User: The target is the DnaJ-class molecular chaperone CbpA from Alphaproteobacteria.

Target sequence: MSVHIRPHPLFTRQGDDVQMDLPIGLDEAVLGARVEVPTIHGRVRVTVPKGASSGHTLRLRGKGIRRGHGPGHGDQLVRLRIVLPPEVDEDLTRFMEDWRTRHPFDPRARMKGAAP

Starting minibinder sequence: QNLDPDVRRLPNGEYEVEDEPEPAPRTIEGMQRAYRVYASVLPPAVQRRFRRRVEEFRRSGADPRLGRQILREMDEAAREELREDGLDEDEQ

Here is the predicted structure of the unmutated complex.
């Protein structure tokens, strides 16, 4: 048995807004998905747009904190975080080896362009 | 189908998405799925409590009255997590 230390999606507050991180699968990010999300107003189902990446934020209107002055509620901000399966099996490995051979992509190319 | 109507790109790079309330589950599998959604924001001791409540639901033959009660309890527990992080019910 191993000890697991993993983040839990937690609600945090930003003004009248509630924020959480939501883990999504690689497949969900690539394909899009309908996913269940907890809110302080109950469970909701939302669309993760196709091609979503880590750091993208979904805004759920009216799912935040009741305003102390004025009507309505703030929103809930769901920051997406792509996670891999706990184990990357041979099928996924073989698929990704084939994929990258035909599809060059440098996710760090912009880091070089920031220097004068 | 469902390409753009539920999702709008905002100027700040965020996506505004439509949400739909998830209905109360009527099956054991549905309740287990609902539990996992709530468990994502609950501490382990509270998770254990609700695992037992979901087992009670299973043994009741998916009694709808018990199911609604368990869902209400999970909603309240999730709201309590916000208060423990310094969040009040009323912004004061």
């Amino acid at each position: 048995m191993s000890v697991h230390i993993r983040p839990h999606p937690l609600f945090t507050r930003q003004g009248d807004d509630v924020q959480m991180d939501l883990p999504i699968g690689l497949d969900e990010a690539v394909l899009g998905a309908r996913v269940e999300v907890p809110t302080i107003h109950g469970r909701v189902r939302v669309t993760v747009p196709k091609g979503a990446s880590s750091g993208h934020t979904l805004r759920l209107r009216g799912k935040g904190i009741r305003r102390g002055h004025g009507p309505g509620h703030g929103d809930q901000l769901v920051r997406l975080r792509i996670v891999l399966p706990p184990e990357v099996d041979e099928d996924l490995t073989r698929f990704m080896e084939d994929w990258r051979t035909r599809h060059p992509f440098d996710p760090r190319a912009r880091m070089k362009g920031a220097a004068p | 189908q469902n390409l753009d109507p539920d999702v709008r790109r905002l100027p700040n790079g965020e996506y505004e998405v439509e949400d739909e309330p998830e209905p109360a589950p009527r099956t054991i599998e549905g309740m287990q799925r609902a539990y996992r959604v709530y468990a994502s924001v609950l501490p382990p001791a509270v998770q254990r409590r609700f695992r037992r409540r979901v087992e009670e639901f299973r043994r009741s033959g998916a009694d709808p009255r018990l199911g609604r009660q368990i869902l209400r309890e999970m909603d309240e527990a999730a709201r309590e997590e916000l208060r423990e992080d310094g969040l009040d019910e009323d912004e004061q």

However plausible, the structures and binding effects here are predictions, not measurements.

If Asp19→Met were made in the binder, would binding to the target suffer?

Reply: No, predicted binding would actually improve. In a binder loop, Asp19 touches target Val44 and forms a salt bridge with Lys63. Methionine gives up the charge pair but spreads across target Val44, Val46, Leu60, Arg61 and Lys63, and that added nonpolar contact may repay the loss here. This mutant becomes the incumbent, the design on which further mutations are made.

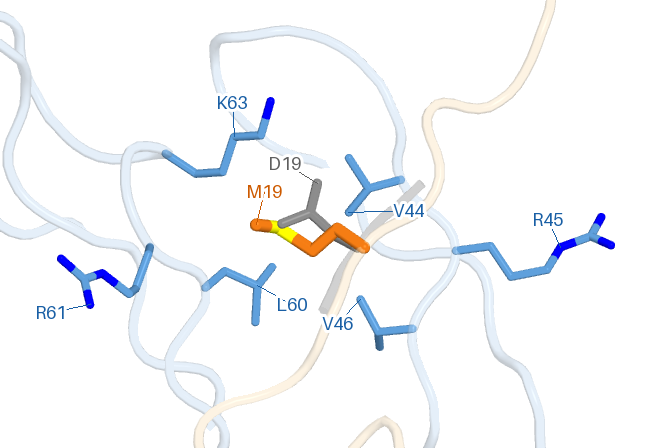
Asp19→Met, with the old side chain gray, the new one orange and target residues, including Val44, Val46, Leu60 and Lys63, blue. These views use one predicted model apiece and draw its polar contacts as dashes; the text follows the consensus of the predictions, so the two can differ.

User: Does the mutant with Ala34→Ile and Arg79→Lys lose affinity?

Reply: Yes, much of its predicted affinity is lost. Ala34, in the binder's first helix, lies against target Arg43, while Arg79, in its third, hydrogen-bonds to the backbone of target Ile40. Isoleucine could crowd the first site, or lysine could fall short at the second, but the mutant cannot be placed reliably and neither mutation is isolated.

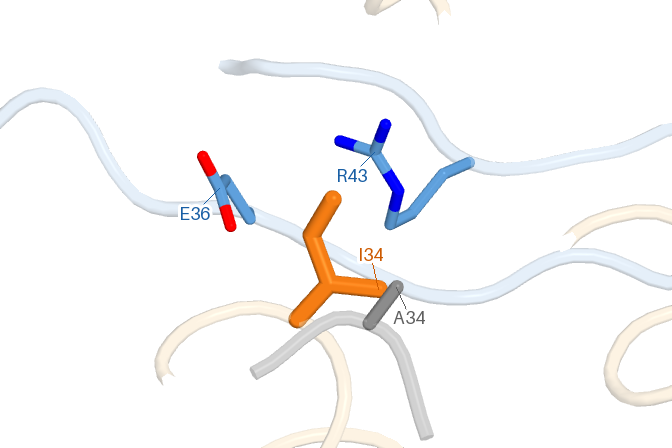
Ala34→Ile beside target Glu36 and Arg43.

User: Does Glu89→Pro leave the binder's affinity intact?

Reply: No, computed affinity drops. Glu89, in the binder's tail, has no lasting contact with the target. Proline settles against target Ile40 and His41, with backbone hydrogen bonds to Arg66 and His73. Meanwhile, binder Val17, Met19 and Val41 lose touch with target Leu60, Val44 and Pro38, respectively, so engaging the tail may cost this design a good fit elsewhere.

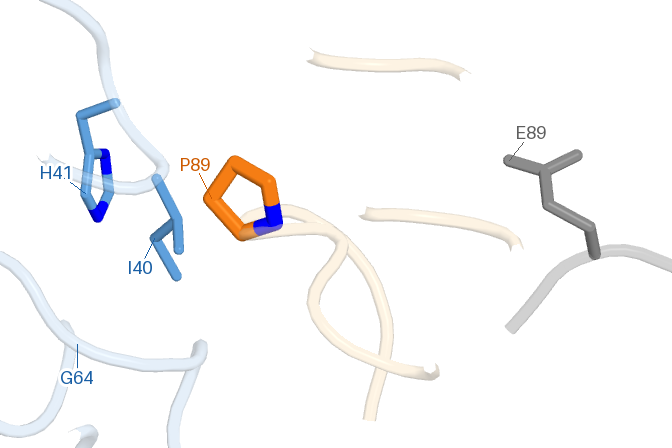
Glu89→Pro near target Ile40 and His41, with the old binder laid onto the new pose.

User: In what direction, if any, would Glu22→Arg move binding?

Reply: Predicted binding stays about where it is, and the incumbent stands. In a binder loop, Glu22 pairs with target Arg45 but sits near the negative Glu36. Arginine reverses the arrangement, pairing with target Glu36 while approaching the positive Arg43 and Arg45. Either charge meets both attraction and repulsion, which may explain the draw.

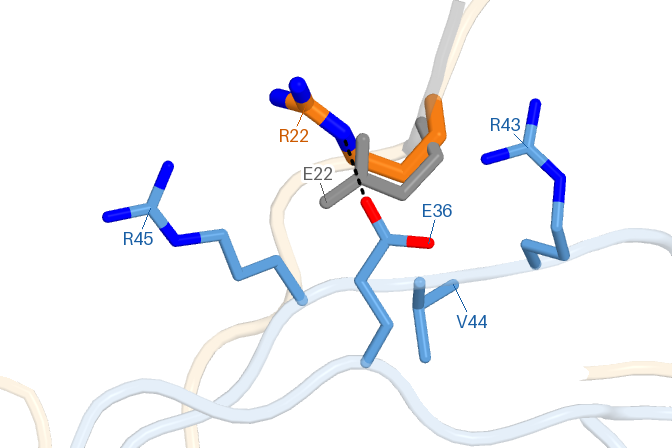
Glu22→Arg among target Glu36, Arg43, Val44 and Arg45.

User: If Glu16→Tyr were made, would binding suffer?

Reply: Yes, it is expected to suffer badly. Glu16, on the binder's second strand, rests against target Arg61 and forms a salt bridge with it. Neutral tyrosine cannot keep that bridge, a likely cause, although no dependable bound structure emerges to show where its ring goes.

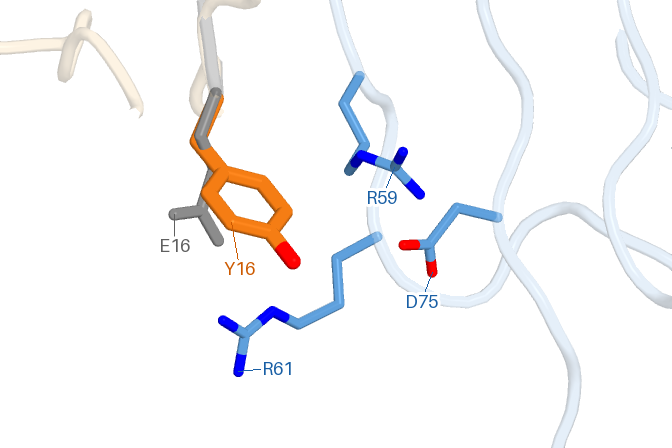
Glu16→Tyr near target Arg59, Arg61 and Asp75.

User: Does the Tyr38→Phe mutant lose affinity for the target?

Reply: Yes, the predicted loss is large. Both rings reach from the binder's first helix to target Arg43, and phenylalanine also touches Pro38. However, binder Pro23 and Ala34 lose their contacts with that arginine, and binder Val41 leaves target Phe11. The tyrosine hydroxyl may help organize this region, even without a hydrogen bond of its own to the target.

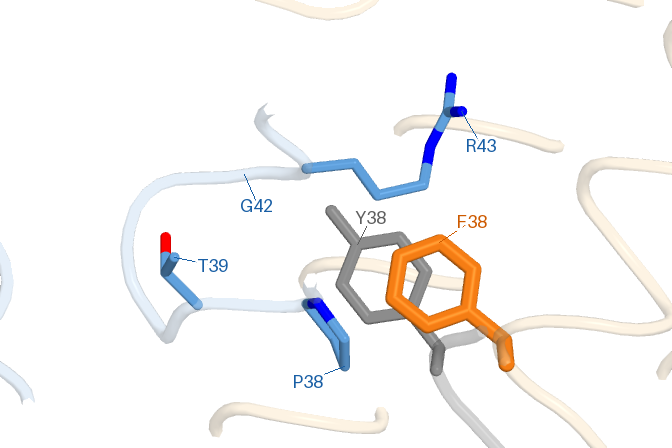
Tyr38→Phe beside target Pro38 and Arg43.

User: Do Asp4→Leu and Glu22→Asn together leave affinity intact?

Reply: No, modelled affinity falls steeply, and the binder's placement becomes uncertain. Of these binder loop residues, Asp4 touches target Thr47, while Glu22 pairs its backbone with target Arg43 and its charge with Arg45. Leucine removes a polar group, and asparagine shortens and neutralizes the side chain. Either or both could be responsible.

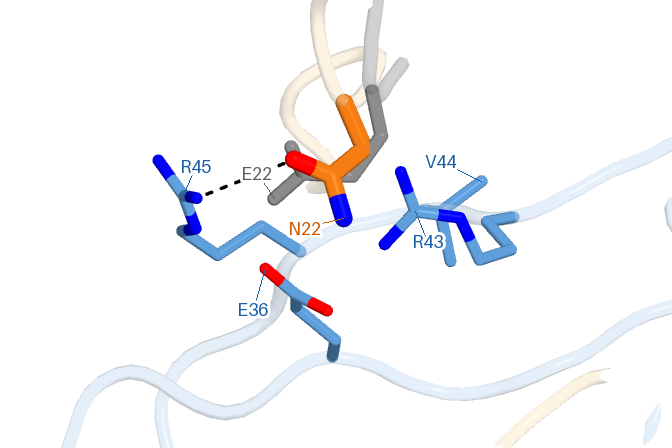
Glu22→Asn near target Glu36, Arg43 and Arg45.

User: Which way, if any, would Glu18→Leu with Val37→Glu move binding?

Reply: Sharply downward, by prediction. The binder's loop residue Glu18 only grazes target Arg45, Val46 and Thr47, whereas its helical Val37 nestles against target Glu36, Pro38 and Arg43. Putting a carboxylate beside target Glu36 looks costly, but with paired mutations and no trustworthy pose, that remains an inference.

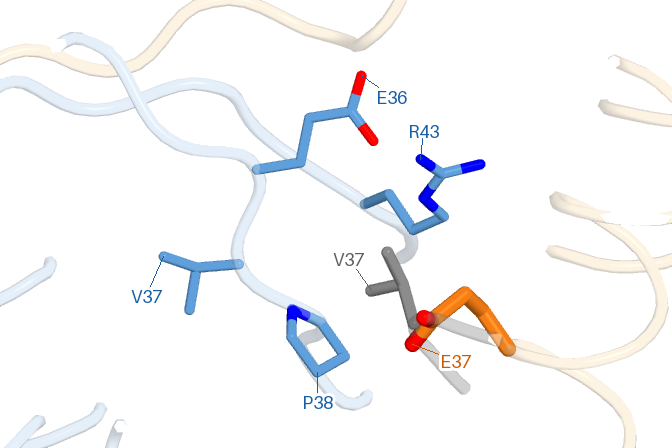
Val37→Glu beside target Glu36, Pro38 and Arg43.

User: Would binding suffer if Tyr15→Trp were made?

Reply: Yes, predicted binding would suffer greatly. Tyr15, on the binder's second strand, touches target His56 and pairs its backbone with Thr57 and Arg59. Tryptophan keeps all this and adds target Pro49 and Leu58, yet binder Asp4, Val17 and Ala78 lose contact with target Thr47, Leu60 and Phe11, respectively. The bigger ring may fit only by shifting the rest of the binder.

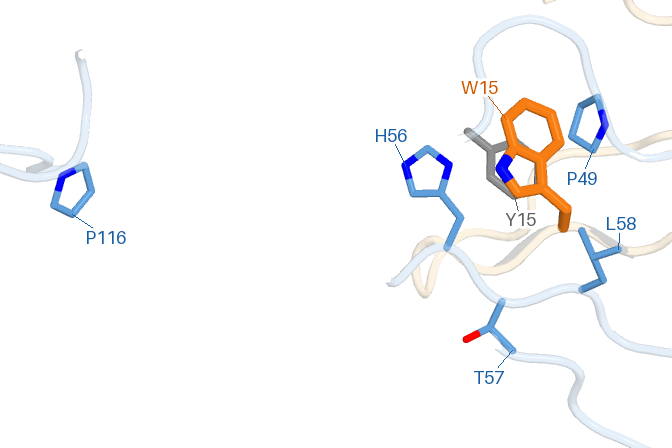
Tyr15→Trp among target Pro49, His56, Thr57 and Leu58.

User: Does the mutant carrying Leu71→His and Leu82→Phe lose affinity?

Reply: Yes, it is computed to lose affinity. Both sites lie in the binder's third helix. His71 hydrogen-bonds to target Arg43, which leucine only brushes. Phe82 keeps target Phe11 and Ile40 but trades Thr12, Arg13, Val18 and Ile65 for His8 and Thr39. The rigid ring may suit this patch less well than leucine, though its effect is not isolated.

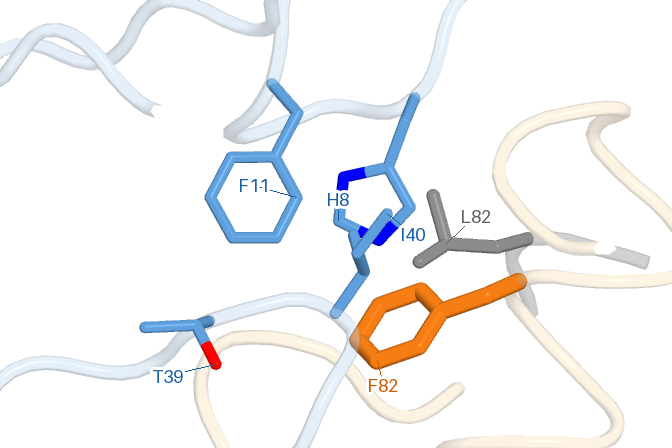
Leu82→Phe near target His8, Phe11, Thr39 and Ile40, with the old binder laid onto the new pose.

User: Is affinity left intact by Glu22→Gln plus Asp85→His?

Reply: Predicted affinity actually increases, making this the incumbent, with Met19 retained. Binder Gln22 keeps the backbone pairing with target Arg43 and hydrogen-bonds to Arg45, without repelling Glu36. In the binder's third helix, Asp85 has no stable partner, whereas histidine reaches target Arg6 and His8. Relief of repulsion and new packing could both contribute.

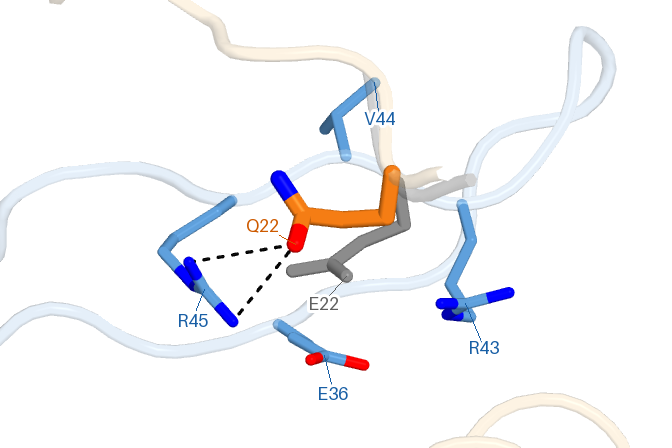
Glu22→Gln among target Glu36, Arg43, Val44 and Arg45.

User: In what direction, if any, would Val17→Glu move binding?

Reply: Far downward, in the prediction. Val17, on the binder's second strand, sits against the hydrophobic target residues Val46, Leu58 and Leu60. Glutamate gains a salt bridge to target Arg34 and hydrogen bonds to Thr47, but loses Leu58. The new bonds probably cannot repay the cost of stripping water from a charge in such nonpolar surroundings.

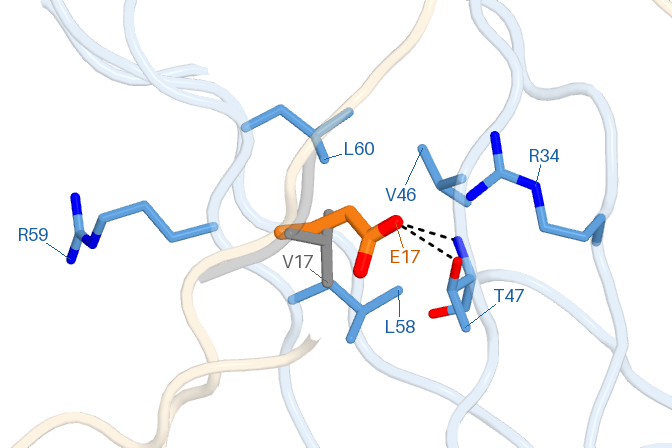
Val17→Glu with target Arg34, Val46, Thr47, Leu58 and Leu60.

User: If Ala34→Gln were made, would binding suffer?

Reply: Yes, modelled binding would suffer severely. Alanine simply rests against target Arg43. In the mutant, binder Gln34 and Tyr38 both hydrogen-bond to that arginine, but the backbone bonds it makes with binder Gln22 and Pro23 disappear. The longer side chain seems to disturb the neighboring loop's pairing. A need for a small residue would also fit the earlier mutant containing Ile34.

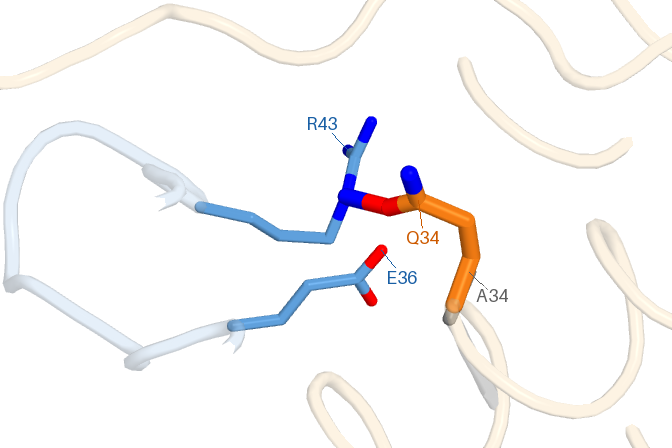
Ala34→Gln beside target Glu36 and Arg43.

User: Does the Met19→Asp mutant lose affinity?

Reply: No, it gains predicted affinity and becomes the incumbent. Restoring aspartate gives up target Val46, Leu60 and Arg61 but recovers the salt bridge with Lys63, while binder Tyr15 picks up target Leu58. Since the opposite swap is favored before Gln22 and His85 enter the binder, the preference may depend on background. The contacts do not explain the reversal.

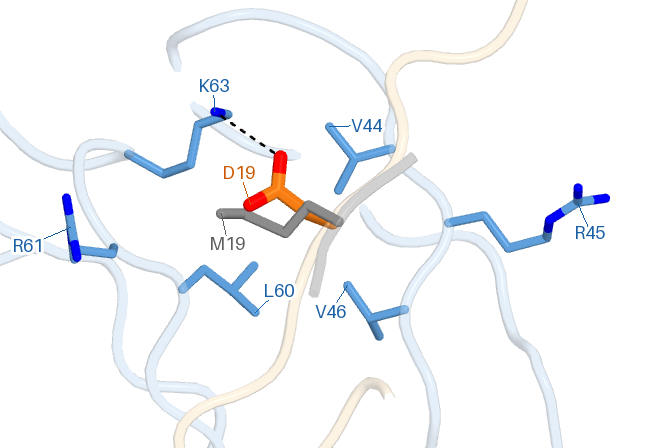
Met19→Asp near target Val44, Val46, Leu60 and Lys63.

User: Does Tyr38→Glu leave affinity intact?

Reply: No, computed affinity plunges, and no convincing bound arrangement remains. Binder Tyr38 lies against target Arg43, and glutamate offers an opposite charge while removing the broad ring. Taken with the phenylalanine result, this suggests that the site needs both ring and hydroxyl.

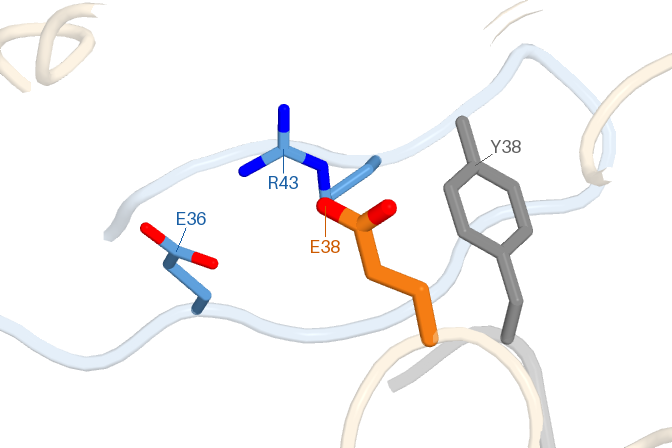
Tyr38→Glu near target Glu36 and Arg43, with the mutant laid onto the earlier design's pose.

User: Which way, if any, would Leu71→His with Glu89→Pro move binding?

Reply: Upward, as predicted for the pair, and both join the incumbent. Binder His71 again turns a glancing contact with target Arg43 into a hydrogen bond. In this background, binder Glu89 already reaches target Ile40, His41 and His73. Proline keeps those partners, losing a hydrogen bond to His41 but adding backbone pairing with target Arg66. Its rigidity may help once the tail is seated. Each mutation also appears in an earlier losing mutant, so neither earns the credit alone.

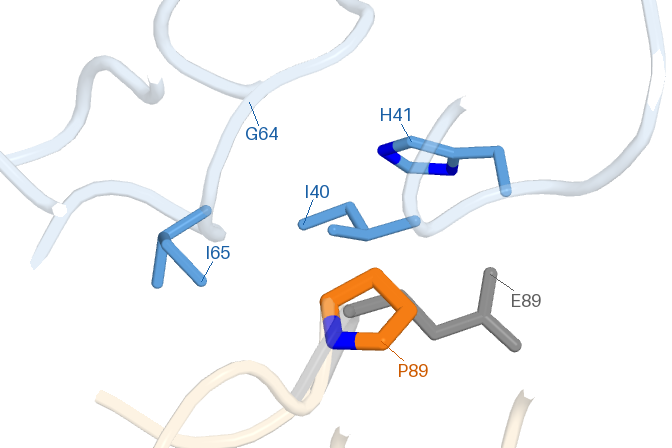
Glu89→Pro beside target Ile40, His41, Gly64 and Ile65.

User: If Gln1→Ser and Glu14→Thr were made, would binding suffer?

Reply: No, it is expected to hold roughly steady, so the incumbent stays. The binder's first residue makes no persistent contact in either form. On its second strand, Thr14 still touches target Thr57 but lacks glutamate's salt bridge to Arg59. A new backbone bond between binder Gly13 and target Thr57 may compensate.

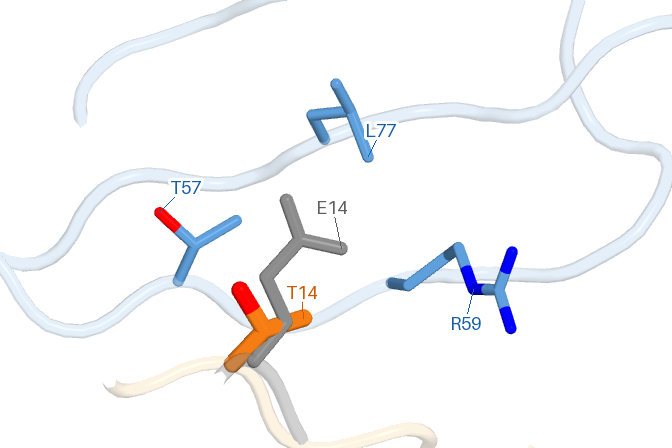
Glu14→Thr near target Thr57, Arg59 and Leu77.

User: Which design is best overall, and what does this target want from a binder?

Reply: The best carries Glu22→Gln, Leu71→His, Asp85→His and Glu89→Pro, with position 19 back at aspartate. It is predicted to bind far better than the start, and its interface is modelled with confidence.

Its sequence is: QNLDPDVRRLPNGEYEVEDEPQPAPRTIEGMQRAYRVYASVLPPAVQRRFRRRVEEFRRSGADPRLGRQIHREMDEAAREELREHGLDPDEQ

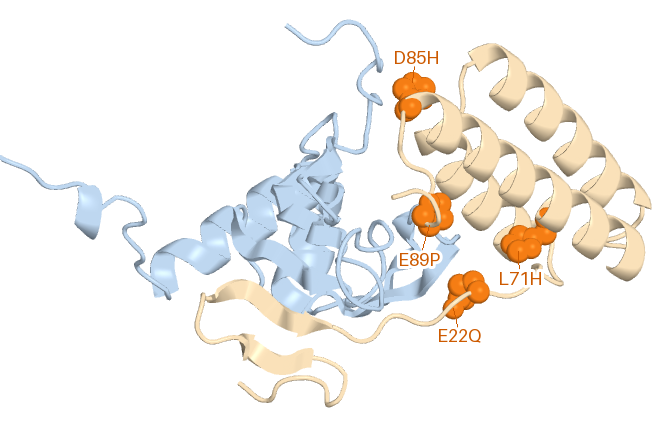
The whole final complex, with the target pale blue, the binder pale orange and side chains that differ from the start as orange spheres.

The predictions favor a binder strand whose backbone pairs with target Thr57 and Arg59. Along it, they prefer tyrosine to the bulkier tryptophan at 15, an acid at 16 facing target Arg61, and a compact hydrophobic residue at 17 against target Val46 and Leu58. The charge at binder position 14 appears dispensable, while 19 takes aspartate or methionine depending on context.

Around target Arg43, they favor preserving the backbone bonds from binder positions 22 and 23, supported by a small Ala34, a nonpolar Val37 and an intact Tyr38. Neutral, polar glutamine at 22 appears to suit the target's mixed charges. Further along the binder, they favor Leu82 against target Phe11 and Ile40. In the combinations tried, they also favor His71 bonding to target Arg43, His85 against target Arg6 and His8, and Pro89 beside target Ile40 and His41.

The predictions argue against extra bulk at binder positions 15 and 34, a negative charge at 17 and probably 37, and losing Glu16 or Tyr38. They also caution against judging a mutation by its new contacts alone, since these often come at the expense of contacts elsewhere.